An arginine on a helix of arsenate reductase (glutaredoxin) is held by both chains of the starting antibody Fv: the heavy chain (HC) offers it a carboxylate, and the light chain (LC) offers backbone hydrogen bonds. Every structure and binding effect described here is predicted by computation, and none has been measured.

Target: MTESTESETLRIAFVCVQNAGRSQMVYSFAQREVEQRGLEDATELITGGTRPADHVHDEVVRAMRVVGIDLSGRTPREITFEETQESDYVITMGCSADDVCPAGWAGESRDWNLNDPDGKSAAEVGRIRDEVERRVTDLFDEVEPQL

Starting design: VH: QVQLQQSGAELVKPGASVKLSCKASGYDFDKSIIYWVKQRPGQGLEWIGEIVPNFGITNFNEKFKSKATLTVDKSSSTAYMQLSSLTSEDSAVYYCTRDDYDDYWGQGTLVTVSA VL: DIQMTQSPASLSVSVGETVTITCRASENIGSSLAWYQQKQGKSPQLLVYAASNLADGVPSRFSGSGSGTQYSLKINSLQSEDFGSYYCQHSGVYRITFGGGTKLEIK

Computed backbone of the complex, before any changes:
């Protein structure tokens, strides 16, 4: 268990509208990157939505089983201004940073233009998952040297 | 081209076991779940179960949980289904398919259980 | 477990007629519904995915509709190559369920 202060941890928020597709996949791959790189003490990850769904989309849960990640127990949740204000990075997908980031916030927002997996074929969701995996790997390749 | 090539027809005796194969080619074997489906003569389709090739994780229709065993050999991109303690109720065509709506099914393997 | 009740079990119809096949789910399955065609002696072939999207190469005389617990496959202006069996399929997270099938025969 880390005792690191807020000044010692990199805080990353992953946000979409429903928190039932894209942000859940991104968050899950990010958790895996943190574990594989040994960054648990140096990072804090958070995910949420602007209008959360009741559950993670079934097609997303199925697609993530292919990479060994079980999302069936995840509950989509609403992201708060406090959470984004405390974040160094806010990564949005399908929602606007203006809707989730406080005015005068000093962090960095990024918009990942990811296709929405809701209602798509298994092949399409799989392609979205693979794109998410690549982007998350690139994110941690970029940020790990700063830690 | 994506293909799922199944093993040939089997004639077996009651009480025996049989192992069916489904060789995949033309795609990344680790990126799709493999399903197995049973169809008795003149009857509908029944889902038997599935396997996640990369991890060997399986889920079964409860009806088949004690009947079928699913495995993979990743080096040969081949999925296997073993059916045990065969009875005449196991006489059917068995299909493998992947969890992709791009319409890739094996050609089916006929299993005939006869004394 | 989700059950899929497909009706009718069989139909005898003529070329040029319009056919509707229905599938009822025991609970809300959203868009997680596919339709397959199976000609005698052949593997099933996908017609519709996500309840209403035509698979590649499927003629526009086929259409899928429905949501919640009620789904339909409609075949307008039936052609001779459309005879065979039809199955709905639900893809859940850990379980696939097929409907009982509809055998479509030439009158």

Numbering runs sequentially along each chain, without an antibody numbering scheme. The arginine is target R62, and its helix also presents R65 and V66. A loop at G119 to S121 leads into another helical stretch of the site, from A122 to E133.

## Design 1: HC 30 and LC 92

The substitutions are D to H at HC position 30 (CDR-H1) and G to Q at LC position 92 (CDR-L3). The modelled interaction is essentially unchanged, and the starting design stays.

HC 30 only grazes target V66 with either side chain. LC 92 hydrogen-bonds to target R62 through its backbone, which glutamine provides just as glycine does.

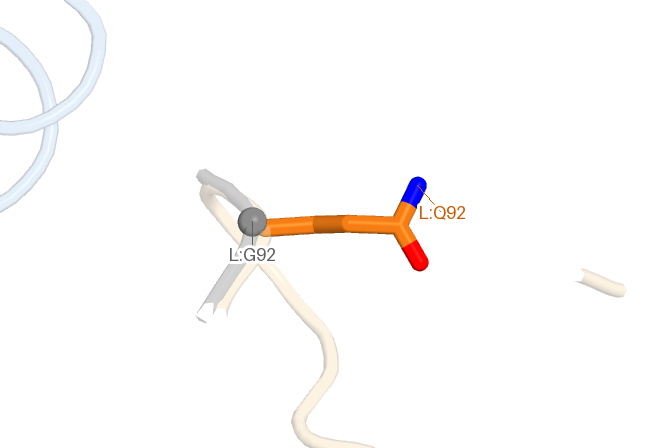
G to Q at LC position 92, with the old side chain gray and the new one orange; target residues, blue in these close-ups, are too distant to be drawn here. Here and below, any dashes link polar atoms that lie close in one sampled model; only those that persist from model to model count as bonds in the text.

## Design 2: HC 33 and HC 99

I to L at HC position 33 (CDR-H1) comes with D to S at HC position 99 (CDR-H3). Again the modelled interaction holds about level, and neither is kept.

Leucine, an isomer of isoleucine, covers target V66 as before, while HC 99 remains marginal to target R62 and A122. HC D100 gains a salt bridge to R62 and HC Y101 leaves target S121, with no evident net benefit.

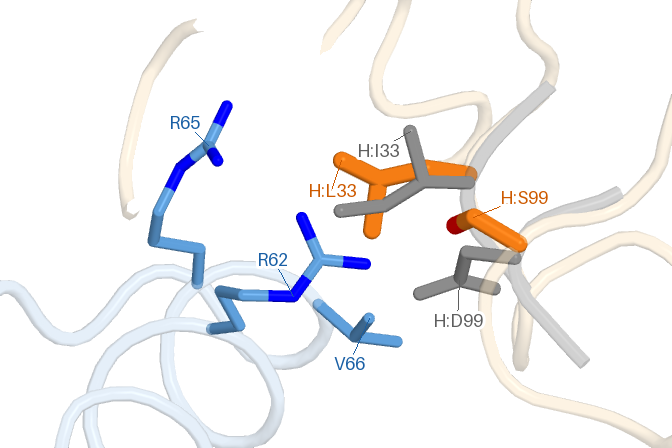
I to L at HC position 33 and D to S at HC position 99, with target R62, R65 and V66.

## Design 3: HC 54 and HC 102

This design has N to Y at HC position 54 (CDR-H2) and D to I at HC position 102 (CDR-H3). The modelled interaction gets weaker, so both are dropped.

Tyrosine merely brushes target V66, as asparagine does, and isoleucine gives up a faint contact with target A123. Target R62 exchanges its bonds to HC E50 and the LC V93 backbone for bonds to HC D100 and the LC S91 backbone. That may be a poor trade, but it cannot be assigned to either substitution.

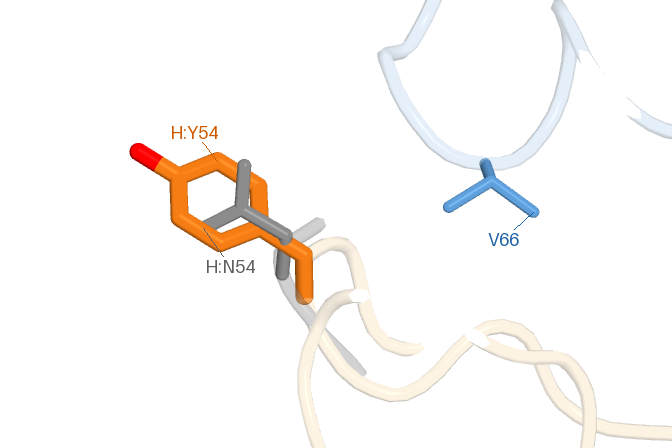
N to Y at HC position 54, with target V66.

## Design 4: HC 100

The sole substitution is D to F at HC position 100, in CDR-H3. It makes the modelled interaction stronger, giving a new best design so far.

The aspartate lies against target A123, whose methyl group offers a charge no partner. Removing that charge may help, but the contacts do not explain the gain, since phenylalanine finds no steady partner in this model. LC S32 and the LC S91 backbone gain hydrogen bonds to target D58 and R62 respectively, while HC E50 loses its salt bridge to R62 and both HC Y101 and LC Y49 leave target S121.

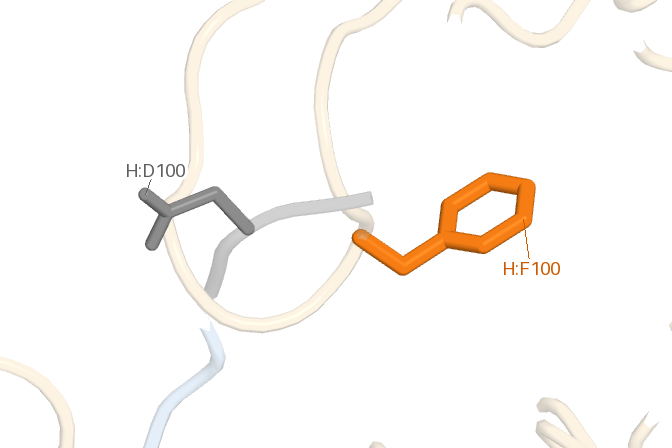
D to F at HC position 100, with the old binder laid onto the new pose and no target residue near enough to draw.

## Design 5: HC 99 and LC 94

D to E at HC position 99 is paired with Y to F at LC position 94 (CDR-L3). The modelled interaction gets stronger, and this becomes the best design so far.

Glutamate keeps aspartate's contact with target A122 and, being one methylene longer, reaches target R62 to form a salt bridge. The LC 94 ring rests on target R65 with or without its hydroxyl. HC K31 also gains a salt bridge to target E133 and a backbone hydrogen bond to R129. In this model HC F100 is seated among target R62, A63, V66, A122 and G126. Glutamate's reach is a plausible cause of the gain, though the two substitutions are not tested apart.

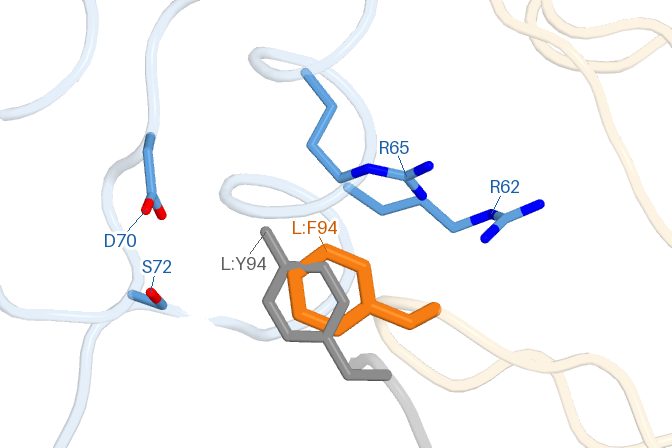
Y to F at LC position 94, with target R62, R65, D70 and S72.

## Design 6: HC 52 and LC 93

With V to Y at HC position 52 (CDR-H2) and V to E at LC position 93 (CDR-L3), the modelled interaction gets much weaker. Design 5 remains the best design so far.

Tyrosine adds contact with target R65 to that with V66. Glutamate forms a salt bridge to R65, but loses valine's backbone hydrogen bond to that residue and its contact with target D58. HC E50 also loses its own bridge to R65, so one ion pair simply replaces another. Crowding by the ring, or repulsion between the new acid and D58, could contribute.

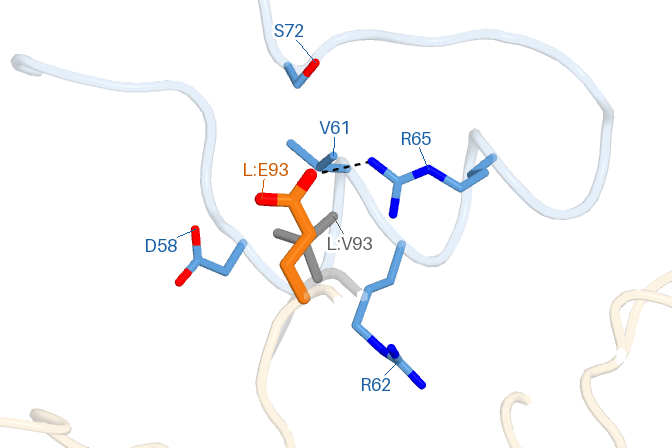
V to E at LC position 93, with target D58, V61, R62, R65 and S72.

## Design 7: HC 101

Y to W at HC position 101, in CDR-H3, stands alone. The result is a much weaker modelled interaction, and tyrosine is retained.

Tyrosine only skims target A123, and tryptophan only skims K120, S121 and A122. Farther off, HC I33 and E99 no longer press against target R62, and HC K31 loses its backbone bond to target R129. The larger ring may shift the binder, although its own light contacts do not account for so large a loss.

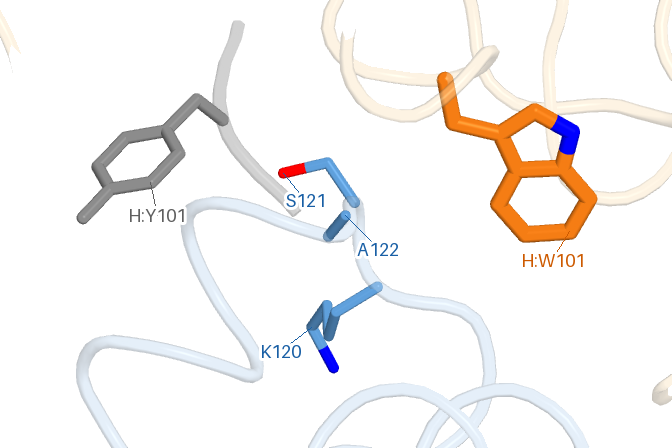
Y to W at HC position 101, with the old binder laid onto the new pose, beside target K120, S121 and A122.

## Design 8: HC 32 and HC 100

Here S to K at HC position 32 (CDR-H1) accompanies F to V at HC position 100. The modelled interaction weakens sharply, and neither is carried forward.

Lysine stays peripheral, adding only a faint touch on target A123 to that on V66. Valine retains target R62 but loses the ring's contacts with A63, V66, A122 and G126. It is probably too short to span the two helices, though the added lysine may share responsibility.

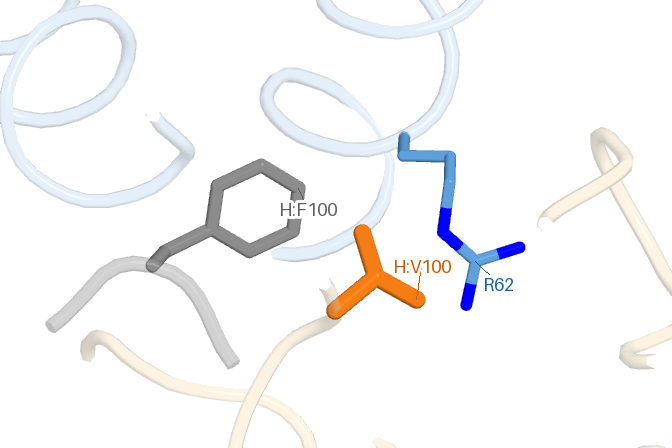
F to V at HC position 100, with the old binder laid onto the new pose, beside target R62.

## Design 9: HC 100

F to D at HC position 100 restores the starting residue. Compared with design 5, the modelled interaction gets much weaker, so phenylalanine stays.

Aspartate makes a salt bridge to target R129 and a backbone-to-backbone hydrogen bond with A123, but abandons the whole surface covered by the ring. This single substitution agrees with design 4 and suggests that burying nonpolar surface here is worth more than these polar bonds, which must compete with water.

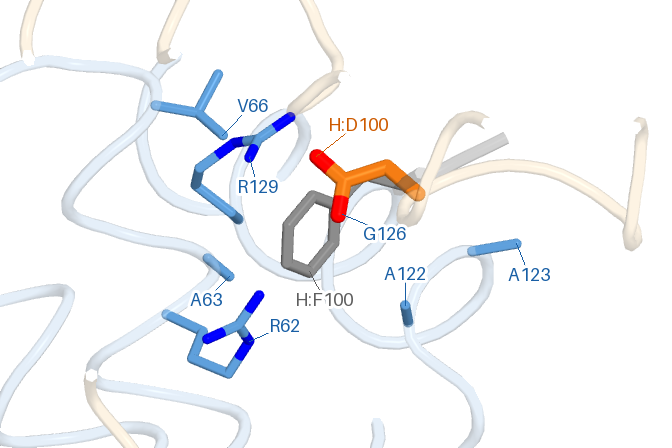
F to D at HC position 100, with target R62, A63, V66, A122, A123, G126 and R129.

## Design 10: HC 31 and HC 101

The substitutions are K to Q at HC position 31 (CDR-H1) and Y to N at HC position 101. Together they leave the modelled interaction far weaker, and design 5 stands.

Neutral glutamine loses lysine's salt bridges to target D130 and E133, along with the backbone bond to R129. Asparagine at HC 101 makes only glancing contact with target S121 and A122. The missing charge is an obvious suspect, but design 7 shows that changing HC 101 can be costly by itself.

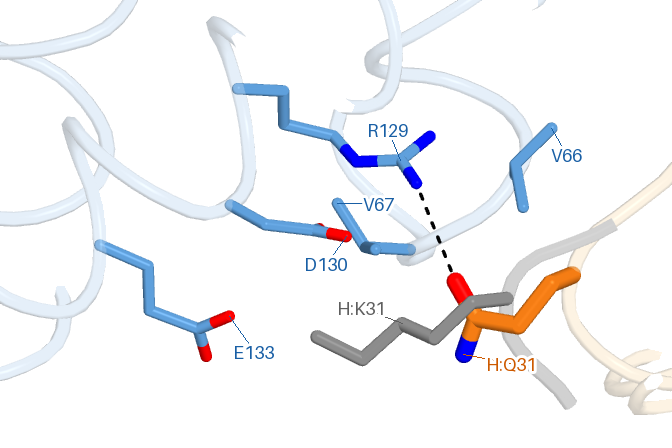
K to Q at HC position 31, with target V66, V67, R129, D130 and E133.

## Design 11: HC 31 and LC 91

K to R at HC position 31 joins S to I at LC position 91 (CDR-L3). The modelled interaction gets stronger, and both enter the best design so far.

Arginine keeps the salt bridges to target D130 and E133, for which its broad guanidinium group is well suited, although it lies near the like charge of R129 and lacks the backbone bond. Isoleucine trades serine's hydrogen bond to target R62 for nonpolar contact with it. HC V52 and I57 settle against target R65 and HC F100 extends to target V125, while HC I33 and E99 lose some packing. The gain belongs to the pair.

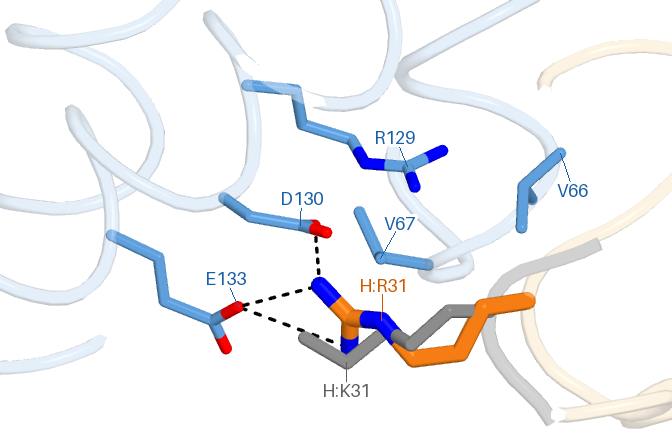
K to R at HC position 31, with target V66, V67, R129, D130 and E133.

## Design 12: HC 31 and HC 54

R to I at HC position 31 is combined with N to S at HC position 54. A much weaker modelled interaction follows, and both are set aside.

Isoleucine cannot pair with target D130 or E133, and both bridges disappear. HC 54 remains at the fringe of target V66. As in design 10, the loss accompanies a neutral residue at HC 31, which supports a role for the charge without isolating it.

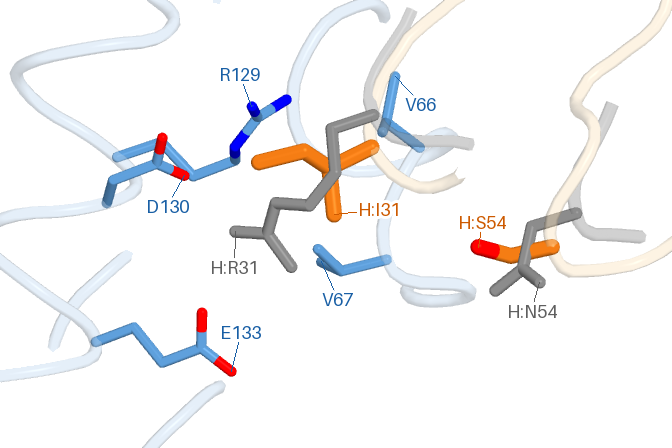
R to I at HC position 31 and N to S at HC position 54, with target V66, V67, R129, D130 and E133.

## Design 13: HC 31 and LC 49

R to K at HC position 31 comes with Y to L at LC position 49, in the framework. The modelled interaction gets much weaker, leaving design 11 as the best design so far.

Lysine keeps the bridge to target D130 but misses E133. Leucine only brushes target G119 and S121, whereas tyrosine lies against K120 and S121. HC V52 and I57 also leave target R65. Since lysine serves adequately in design 5, losing the ring's flat face against the loop may matter considerably, but the effects are not separated.

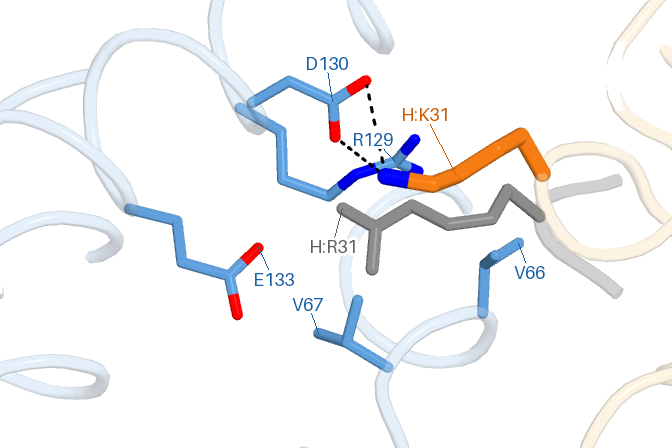
R to K at HC position 31, with target V66, V67, R129, D130 and E133.

## Design 14: HC 30 and HC 57

This design carries D to Y at HC position 30 and I to V at HC position 57 (CDR-H2). The modelled interaction hardly moves, and neither is adopted.

HC 30 again just grazes target V66. The shorter valine loses contact with target R65, as does HC V52, which suggests that these contacts are dispensable.

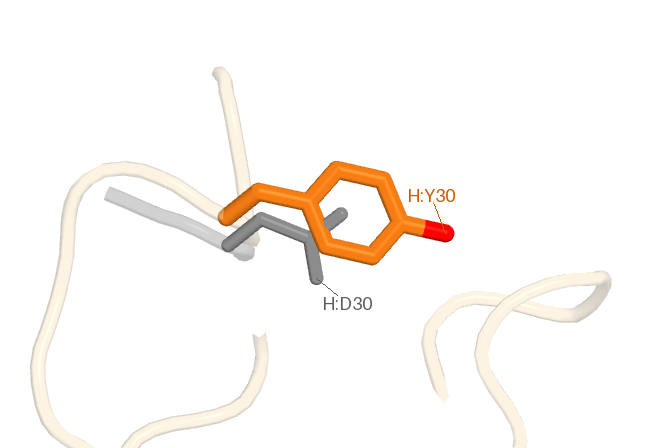
D to Y at HC position 30, with no target residue near enough to draw.

## What the target asks of a binder

Design 11 is the best overall, with a confidently predicted interface and a modelled interaction much stronger than at the start. It carries R31, E99 and F100 on the HC, and I91 and F94 on the LC.

Final design: VH: QVQLQQSGAELVKPGASVKLSCKASGYDFDRSIIYWVKQRPGQGLEWIGEIVPNFGITNFNEKFKSKATLTVDKSSSTAYMQLSSLTSEDSAVYYCTREFYDDYWGQGTLVTVSA VL: DIQMTQSPASLSVSVGETVTITCRASENIGSSLAWYQQKQGKSPQLLVYAASNLADGVPSRFSGSGSGTQYSLKINSLQSEDFGSYYCQHIGVFRITFGGGTKLEIK

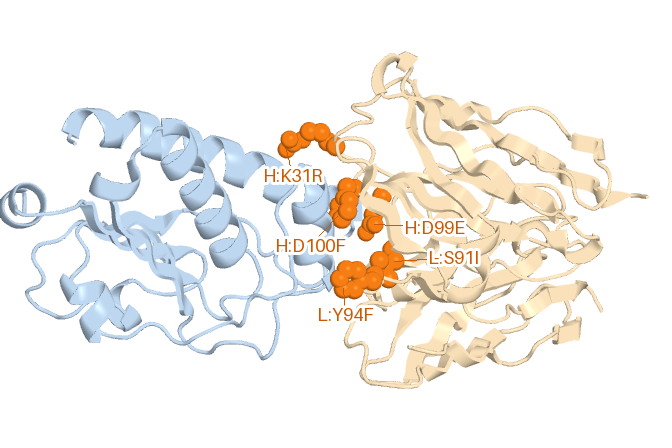
The whole final complex, with the target pale blue, the binder pale orange and side chains that differ from the start as orange spheres.

The predictions most clearly favor a large nonpolar ring at HC 100, spanning target R62, A63 and V66 on one helix and A122, V125 and G126 on the other. Around the target's arginines they favor a mixed setting: acids at HC 50 and 99, backbone hydrogen bonds from LC 92 and 93, and nonpolar side chains at LC 91 and 94. HC I33, V52 and F55 cover target V66. A long positive side chain at HC 31 suits target D130 and E133, and the favored designs keep tyrosine at LC 49, against the target loop, and at HC 101. HC 30 appears tolerant.

The predictions argue against aspartate at HC 100 and tryptophan at HC 101. On the less certain evidence of paired substitutions, they also disfavor valine at HC 100, a neutral HC 31, leucine at LC 49, and a bulky HC 52 together with an acidic LC 93. A new salt bridge is not enough in these models when it displaces an existing one or sacrifices broad nonpolar contact.